Designing a minibinder against a RelE/ParE family toxin

The target is a type II toxin-antitoxin system RelE/ParE family toxin from Legionella gresilensis.

Target sequence: MNDINKLITVVETAEFIKQASKFMSDETRREFIDYIAASPCSGDLITGTGGVRKVRWASDPAKGKSGGSRVIYFYHNDNMPLFLFTAYSKATRENISQSERNALKMVVKQLVDIYRSDNND

Starting binder: GLTLEELKNMYKMKFIALFLDLFFAILGASETGDEAEREKKIKEYMKEMEKEQKKLTKEFKKEYKEAKKAQ

In silico complex, binder last:
């Protein structure tokens, strides 16, 4: 059951849609969503964030972007949605500090708690 | 009026929006100032999040209690 029919819900935040539209076609974005839903752990874990990951994806050359883009997403487990938080070009963001990672961890814990409560209704 | 299930879902969405706003504020702060300035902003954002979280929790409990009485 889990191996055959497990479907991961992917939630596109408004920020992800806004940022991704700058350098992804709708087709490229849809291909990414299919990929990450099938391979939720494929992105590099941002250490200390409790499950926030980054993954490279193709940019649409027609939009004047080369060298790819990065998608920031959160995946905890199959009992809650995978959240697409944002996308950016590699030139925009280099490092996330330990303080920033600690803060993100506290935020994503709140998201996990929301879905944990729904399961215990 | 709202059903109890609609009310629960409405506040779930409000909490998710609050946490996403904070997530994006933290990421945006990394593009401003040096690390000390970014840490100060993050601390302020976390305090504001705590205040809003408490406010939303109190509002939800009040509205849920009233909706349950009316149902």
């Amino acid at each position: 059951m889990n191996d055959i029919n497990k479907l991961i819900t992917v939630v596109e935040t408004a920020e992800f849609i806004k940022q991704a539209s700058k350098f992804m076609s709708d087709e490229t974005r849809r291909e990414f969503i299919d990929y990450i839903a099938a391979s939720p752990c494929s992105g590099d874990l941002i250490t200390g964030t409790g499950g926030v990951r980054k993954v490279r994806w193709a940019s649409d050359p027609a939009k004047g972007k080369s060298g790819g883009s990065r998608v920031i997403y959160f995946y905890h487990n199959d009992n809650m949605p995978l959240f697409l938080f944002t996308a950016y070009s590699k030139a925009t963001r280099e490092n996330i500090s330990q303080s920033e990672r600690n803060a993100l961890k506290m935020v994503v814990k709140q998201l996990v708690d929301i879905y944990r409560s729904d399961n215990n209704d | 009026g709202l059903t109890l299930e609609e009310l629960k879902n409405m506040y779930k969405m409000k909490f998710i929006a609050l946490f996403l706003d904070l997530f994006f504020a933290i990421l945006g702060a990394s593009e401003t100032g040096d690390e000390a300035e970014r840490e100060k902003k993050i601390k302020e954002y976390m305090k504001e999040m705590e205040k809003e979280q408490k406010k939303l929790t109190k509002e939800f409990k009040k509205e849920y209690k009233e909706a349950k009485k009316a149902q």

Every structure and every effect on binding described here is computed, not measured.

The first trial makes four changes in the binder's first helix: F15Y, L20F, L27V and S30K. L20 rests on the target's T13 and F85, while F15 only grazes target I114, L27 grazes I96 and L104, and S30 grazes E100. The set is predicted to impair binding. No reliable pose emerges, so contacts cannot explain the loss, and the starting design remains the incumbent.

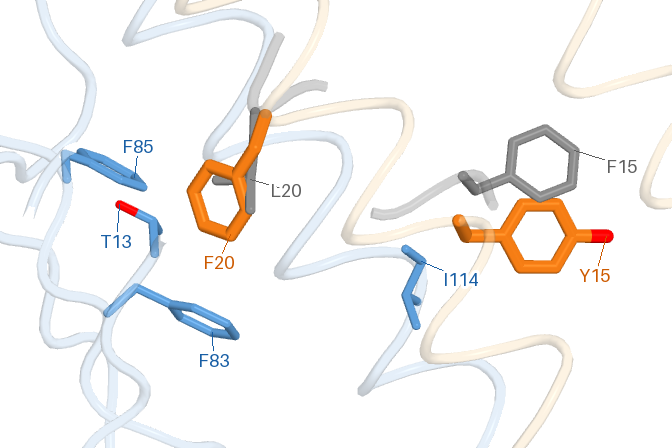
L20F and F15Y beside target T13, F83, F85 and I114, with old side chains gray, new ones orange and target residues blue. Throughout, dashed lines are the polar contacts of just the one model drawn; some don't hold up in repeat predictions, and the text doesn't count them.

Next come K12R, F24Y, I26A and L27R. On the target, K12 touches I114 and Y115 and pairs with D118, F24 covers T13, E15 and F85, I26 meets A103 and L104, and L27 makes little contact. Predicted affinity is about the same, and the incumbent stays. The pose shifts: Y24 hydrogen-bonds to target T13 and the F85 backbone, and R27 forms salt bridges with E94 and E100, but the bridges to D118 and R93 disappear. Gains and losses may cancel.

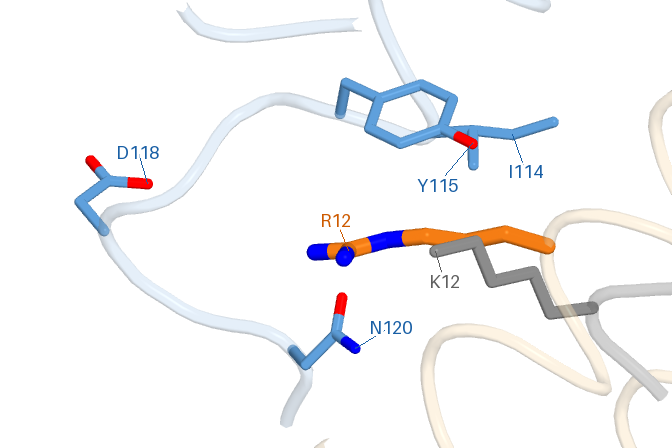
K12R with target I114, Y115, D118 and N120.

The third trial combines L22D and E31M, replacing a leucine against target V107 and a glutamate paired with target R93. This is predicted to destabilize the complex. There is no trustworthy pose to inspect, though putting a carboxylate against valine while removing a salt bridge could plausibly be costly.

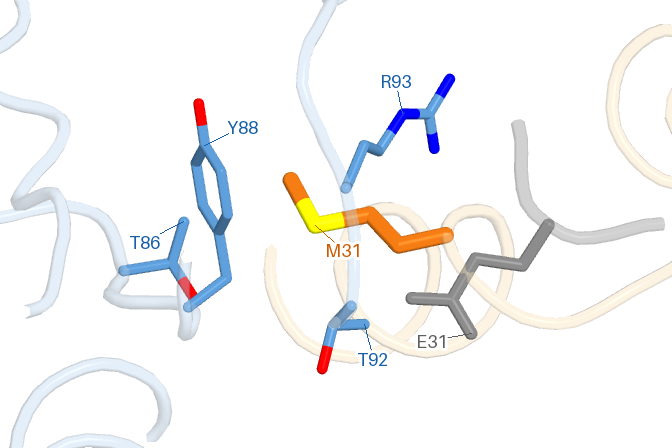
E31M with target T86, Y88, T92 and R93.

In the fourth trial, F24I replaces the ring lying on target T13, E15 and F85, and E63D shortens a second-helix residue with no steady target contact. Predicted affinity is much higher, and both changes enter the incumbent. I24 keeps only the E15 contact, but binder I16 gains target I114 and binder L20 gains F83. Since D63 still makes no steady contact, F24I is the likelier cause, perhaps because a smaller side chain lets the helix settle, although it is not tested alone.

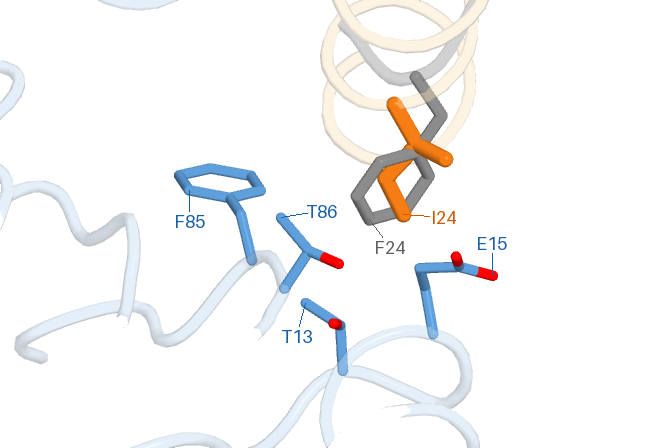
F24I with target T13, E15, F85 and T86.

R38Q and Q53K then alter the second helix, where R38 bridges to target E100 and Q53 hydrogen-bonds to target Q110. Predicted binding is essentially unchanged, and neither is kept. Q38 merely brushes target S97, while K53 preserves the hydrogen bond. The salt bridge seems dispensable here, possibly offset by a new backbone hydrogen bond between binder S30 and target E100.

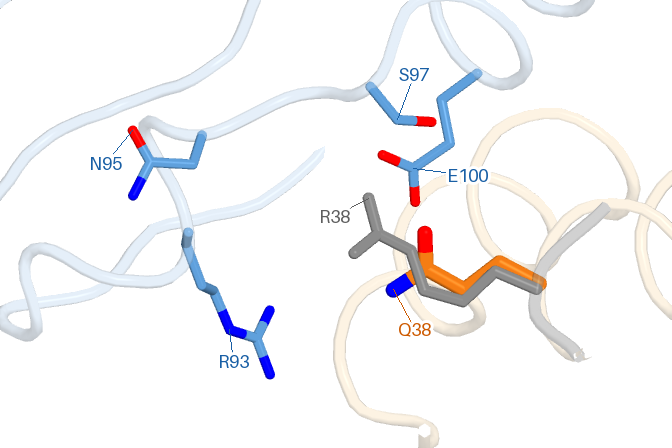
R38Q with target R93, N95, S97 and E100.

The sixth trial pairs F23A with T32L. F23 sits among target V52, F85, L104, V107 and V108, while T32, in the binder's loop, has no stable partner. The pair is predicted to stabilize the complex greatly and is carried forward. A23 touches only target F85 and L32 stays unengaged, yet binder I24 now reaches T13 and F85, and L27 reaches I72. The two changes are not separated, but the phenylalanine, for all its contacts, may have been propping its neighbors off the surface.

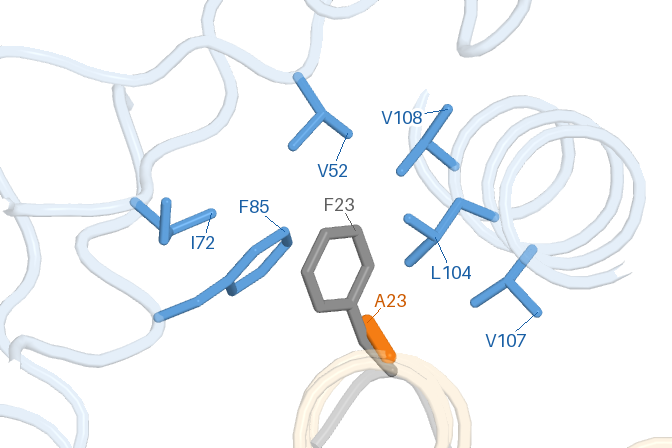
F23A with target V52, I72, F85, L104, V107 and V108.

L20S and I24F follow. In the incumbent, L20 lies against target F83 and L111, and I24 against T13, E15 and F85. Predicted affinity is much lower. S20 hardly reaches the target, and the restored F24 meets E15 and T86 but misses T13 and F85. Serine probably leaves a hydrophobic patch uncovered, while the ring again seems to fit less well than isoleucine.

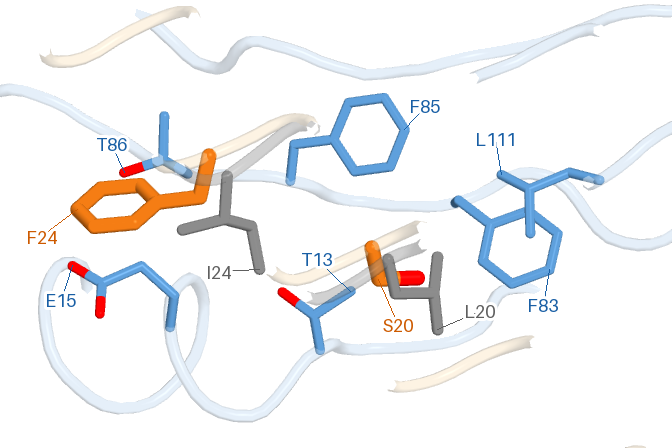
I24F and L20S with target T13, E15, F83, F85, T86 and L111.

The eighth trial makes K12Y and I26R. K12 contacts target I114 and bridges to D118, and I26 nestles against target E100, A103 and L104. The changes are predicted to impair binding severely. In a shifted pose, Y12 reaches target M80, P81, F83, L111 and I114, R26 has no lasting contact, and binder I16 and F19 lose packing. Either tyrosine draws the helix out of place or arginine suits the largely nonpolar site poorly, and both may apply.

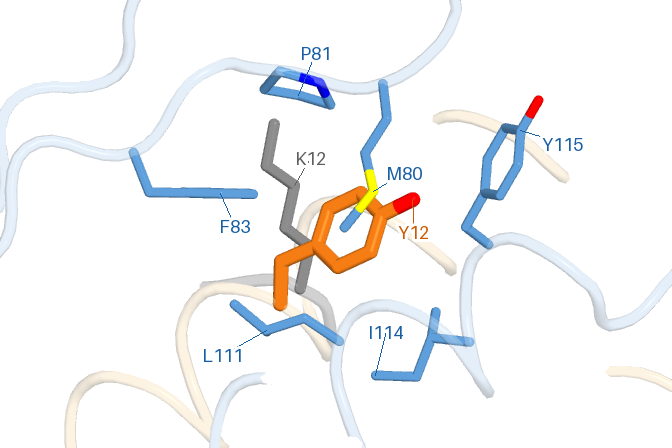
K12Y with target M80, P81, F83, L111, I114 and Y115, the old binder overlaid on the new pose.

The ninth trial brings F19T and M46W. F19 spans target Q110, L111 and I114, and M46 covers target A103, M106 and V107. The complex is predicted to be less stable. T19 touches V107 and L111 but gives up Q110 and I114, and W46 loses A103. Reduced coverage of this target helix is a likely reason.

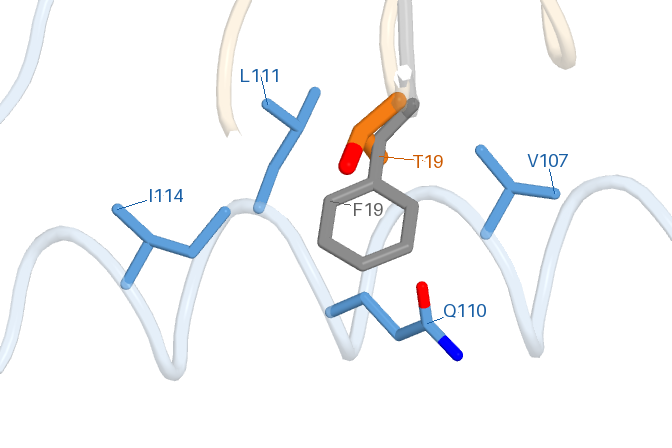
F19T with target V107, Q110, L111 and I114.

K12R and E31Q next replace the binder's salt-bridge partners for target D118 and R93. Predicted affinity holds level, leaving the incumbent in place. R12 keeps the D118 bridge, and Q31 lies against target Y88 and R93, hydrogen-bonding to the latter's backbone. A neutral polar contact can apparently stand in for that charge pair.

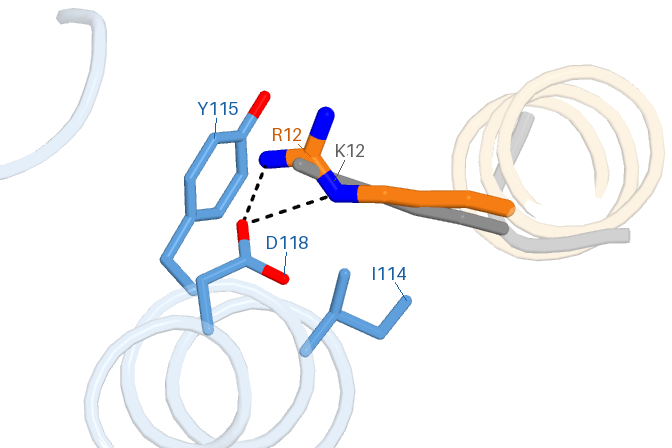
K12R with target I114, Y115 and D118.

The eleventh trial combines L20F, A29E, E31D and E39K. L20 contacts target F83 and L111, E31 pairs with R93, and A29 and E39 skim E100 and S99, respectively. The set is predicted to destabilize the complex strongly. F20 adds target F85, but binder I24 loses T13 and F85, and neither E29 nor D31 holds a contact. The larger ring may crowd out I24, and E29 may be repelled by target E100.

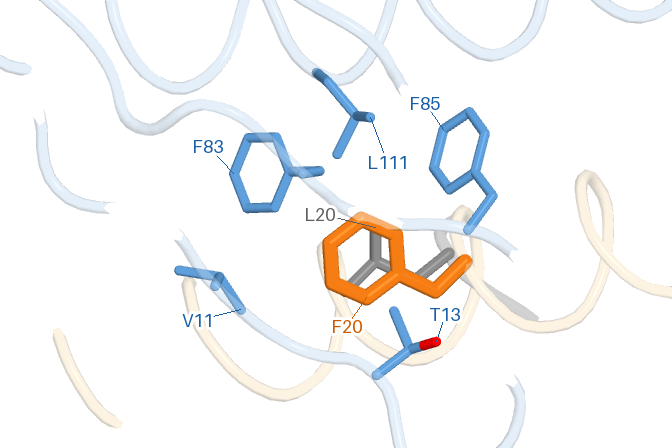
L20F with target V11, T13, F83, F85 and L111.

K12I and E31D again alter the residues paired with target D118 and R93. Predicted binding is about the same, and the incumbent stands. I12 only grazes target I114 and D118, while D31 retains the R93 bridge. The D118 pairing therefore looks optional, and E31D alone is unlikely to explain the preceding loss.

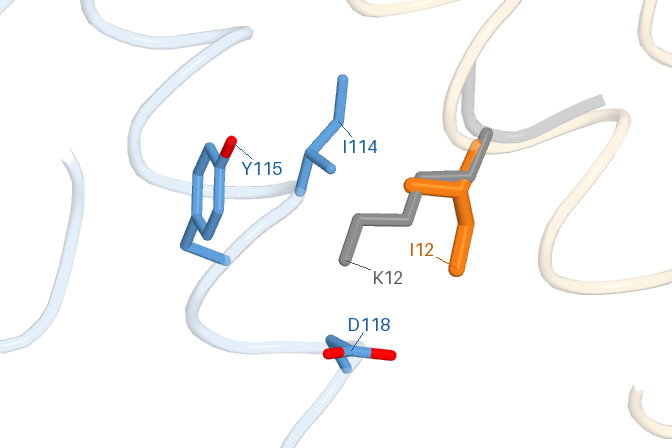
K12I with target I114, Y115 and D118.

The thirteenth trial makes L20V, at the contact with target F83 and L111, and M46L, over target A103, M106 and V107. Predicted affinity hardly moves, and neither change is adopted. V20 keeps both partners and adds target T13 and F85, whereas L46 retains only A103. Both sites seem to accept another aliphatic residue.

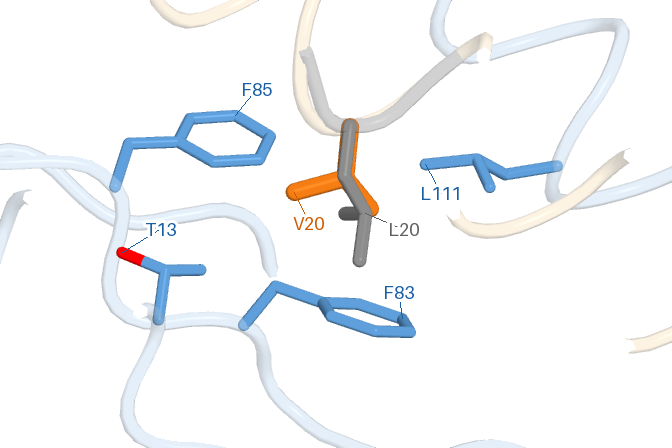
L20V with target T13, F83, F85 and L111.

I24W, E31M, R38E and I42V arrive together. I24 sits on target T13, E15 and F85, E31 pairs with R93, R38 holds E100 and the N95 backbone, and I42 leans on E100. Predicted affinity is far lower. W24 contacts only E15, M31 trades R93 for target Y88, and V42 makes glancing contact. E38 pairs with R93 but lies near the like charge of E100. Repulsion and excess bulk at binder position 24 are plausible causes, but cannot be disentangled.

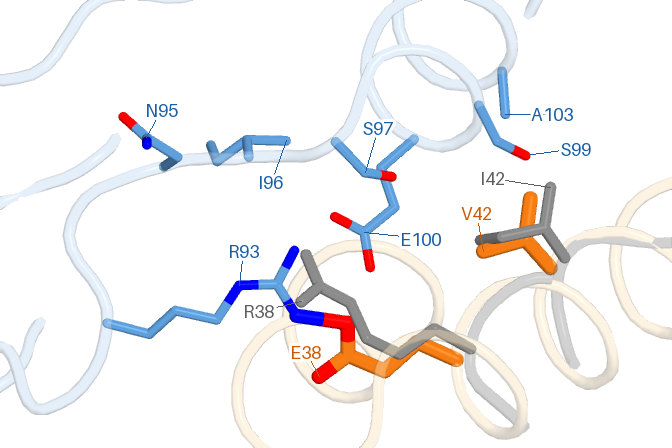
R38E and I42V with target R93, N95, I96, S97, S99, E100 and A103.

The fifteenth trial makes R38Y and E39R, replacing the arginine that holds target N95 and E100 and a glutamate that brushes S99. This is predicted to impair binding. Y38 rests on target S97 without either polar interaction, and R39 still just brushes S99. Since R38Q was tolerated in an earlier incumbent, the lost bridge may not be the whole explanation; the ring or the neighboring charge reversal could contribute.

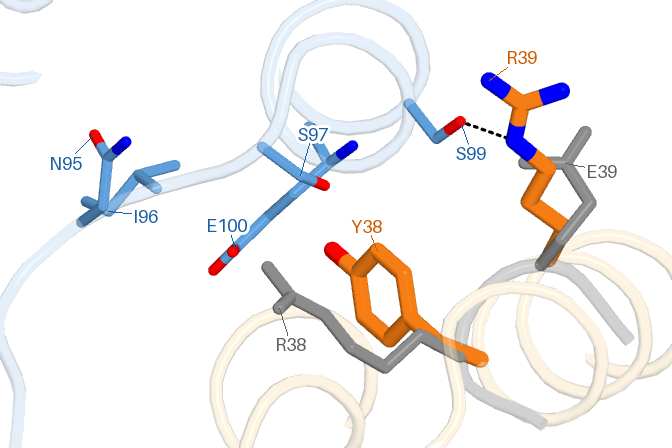
R38Y and E39R with target N95, I96, S97, S99 and E100.

The sixteenth trial combines A29L, I42V, M46L and Q53K. A29 scarcely reaches target E100, I42 rests on it, M46 covers A103, M106 and V107, and Q53 hydrogen-bonds to Q110. The set is predicted to improve binding, and all four are kept. L29 now lies against E100, V42 against S99 and E100, and L46 against A103 and M106. K53 adds packing to its Q110 hydrogen bond, and binder M49 picks up V107. A closer fit along this target helix probably helps. Only A29L has not appeared before, but the combination does not isolate it.

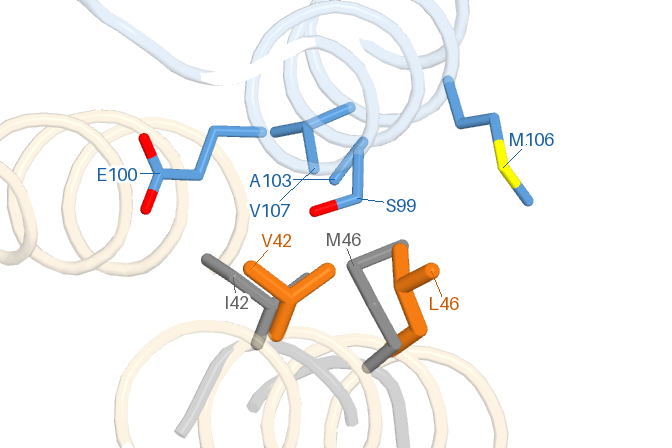
M46L and I42V with target S99, E100, A103, M106 and V107.

This incumbent is the best design overall, carrying F23A, F24I, A29L, T32L, I42V, M46L, Q53K and E63D. Its predicted affinity is much higher than that of the start, and its interface is modelled with confidence.

Final binder: GLTLEELKNMYKMKFIALFLDLAIAILGLSELGDEAEREKKVKEYLKEMEKEKKKLTKEFKKDYKEAKKAQ

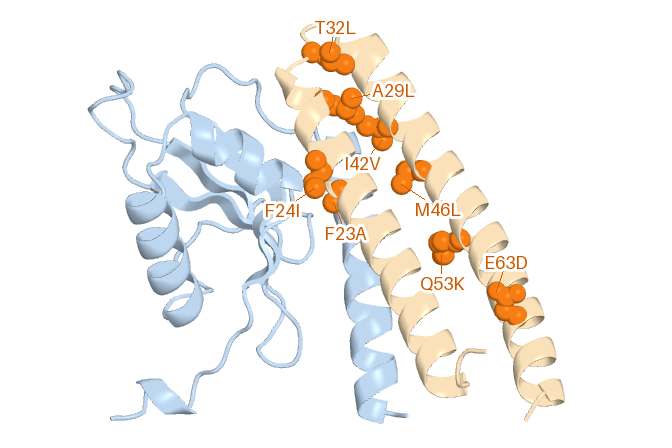
The final complex, target pale blue and binder pale orange, with side chains that differ from the start as orange spheres.

The predictions favor a first helix with a hydrophobic face of carefully limited bulk. Binder I16 and F19 cover target L111 and I114, L22 meets V107, and I26 meets A103 and L104, while L20, A23, I24 and L27 gather around target F85. There the preferred side chains are leucine or valine at 20, alanine at 23 and isoleucine at 24. Both large predicted gains accompany the removal of a phenylalanine from this cluster.

Alongside that face, the predictions favor aliphatic residues at binder 29, 42 and 46 and methionine at 49, covering the target from S99 to V107, with a hydrogen-bonding side chain at 53 for Q110. The salt bridges from binder 12, 31 and 38 appear more negotiable, since each can be lost in some variant at little predicted cost.

What to avoid is inferred from combined changes: aromatics at binder 20, 23 and 24, small polar or charged replacements at 19, 20, 22 and 26, and acidic residues at 29 or 38, close to target E100.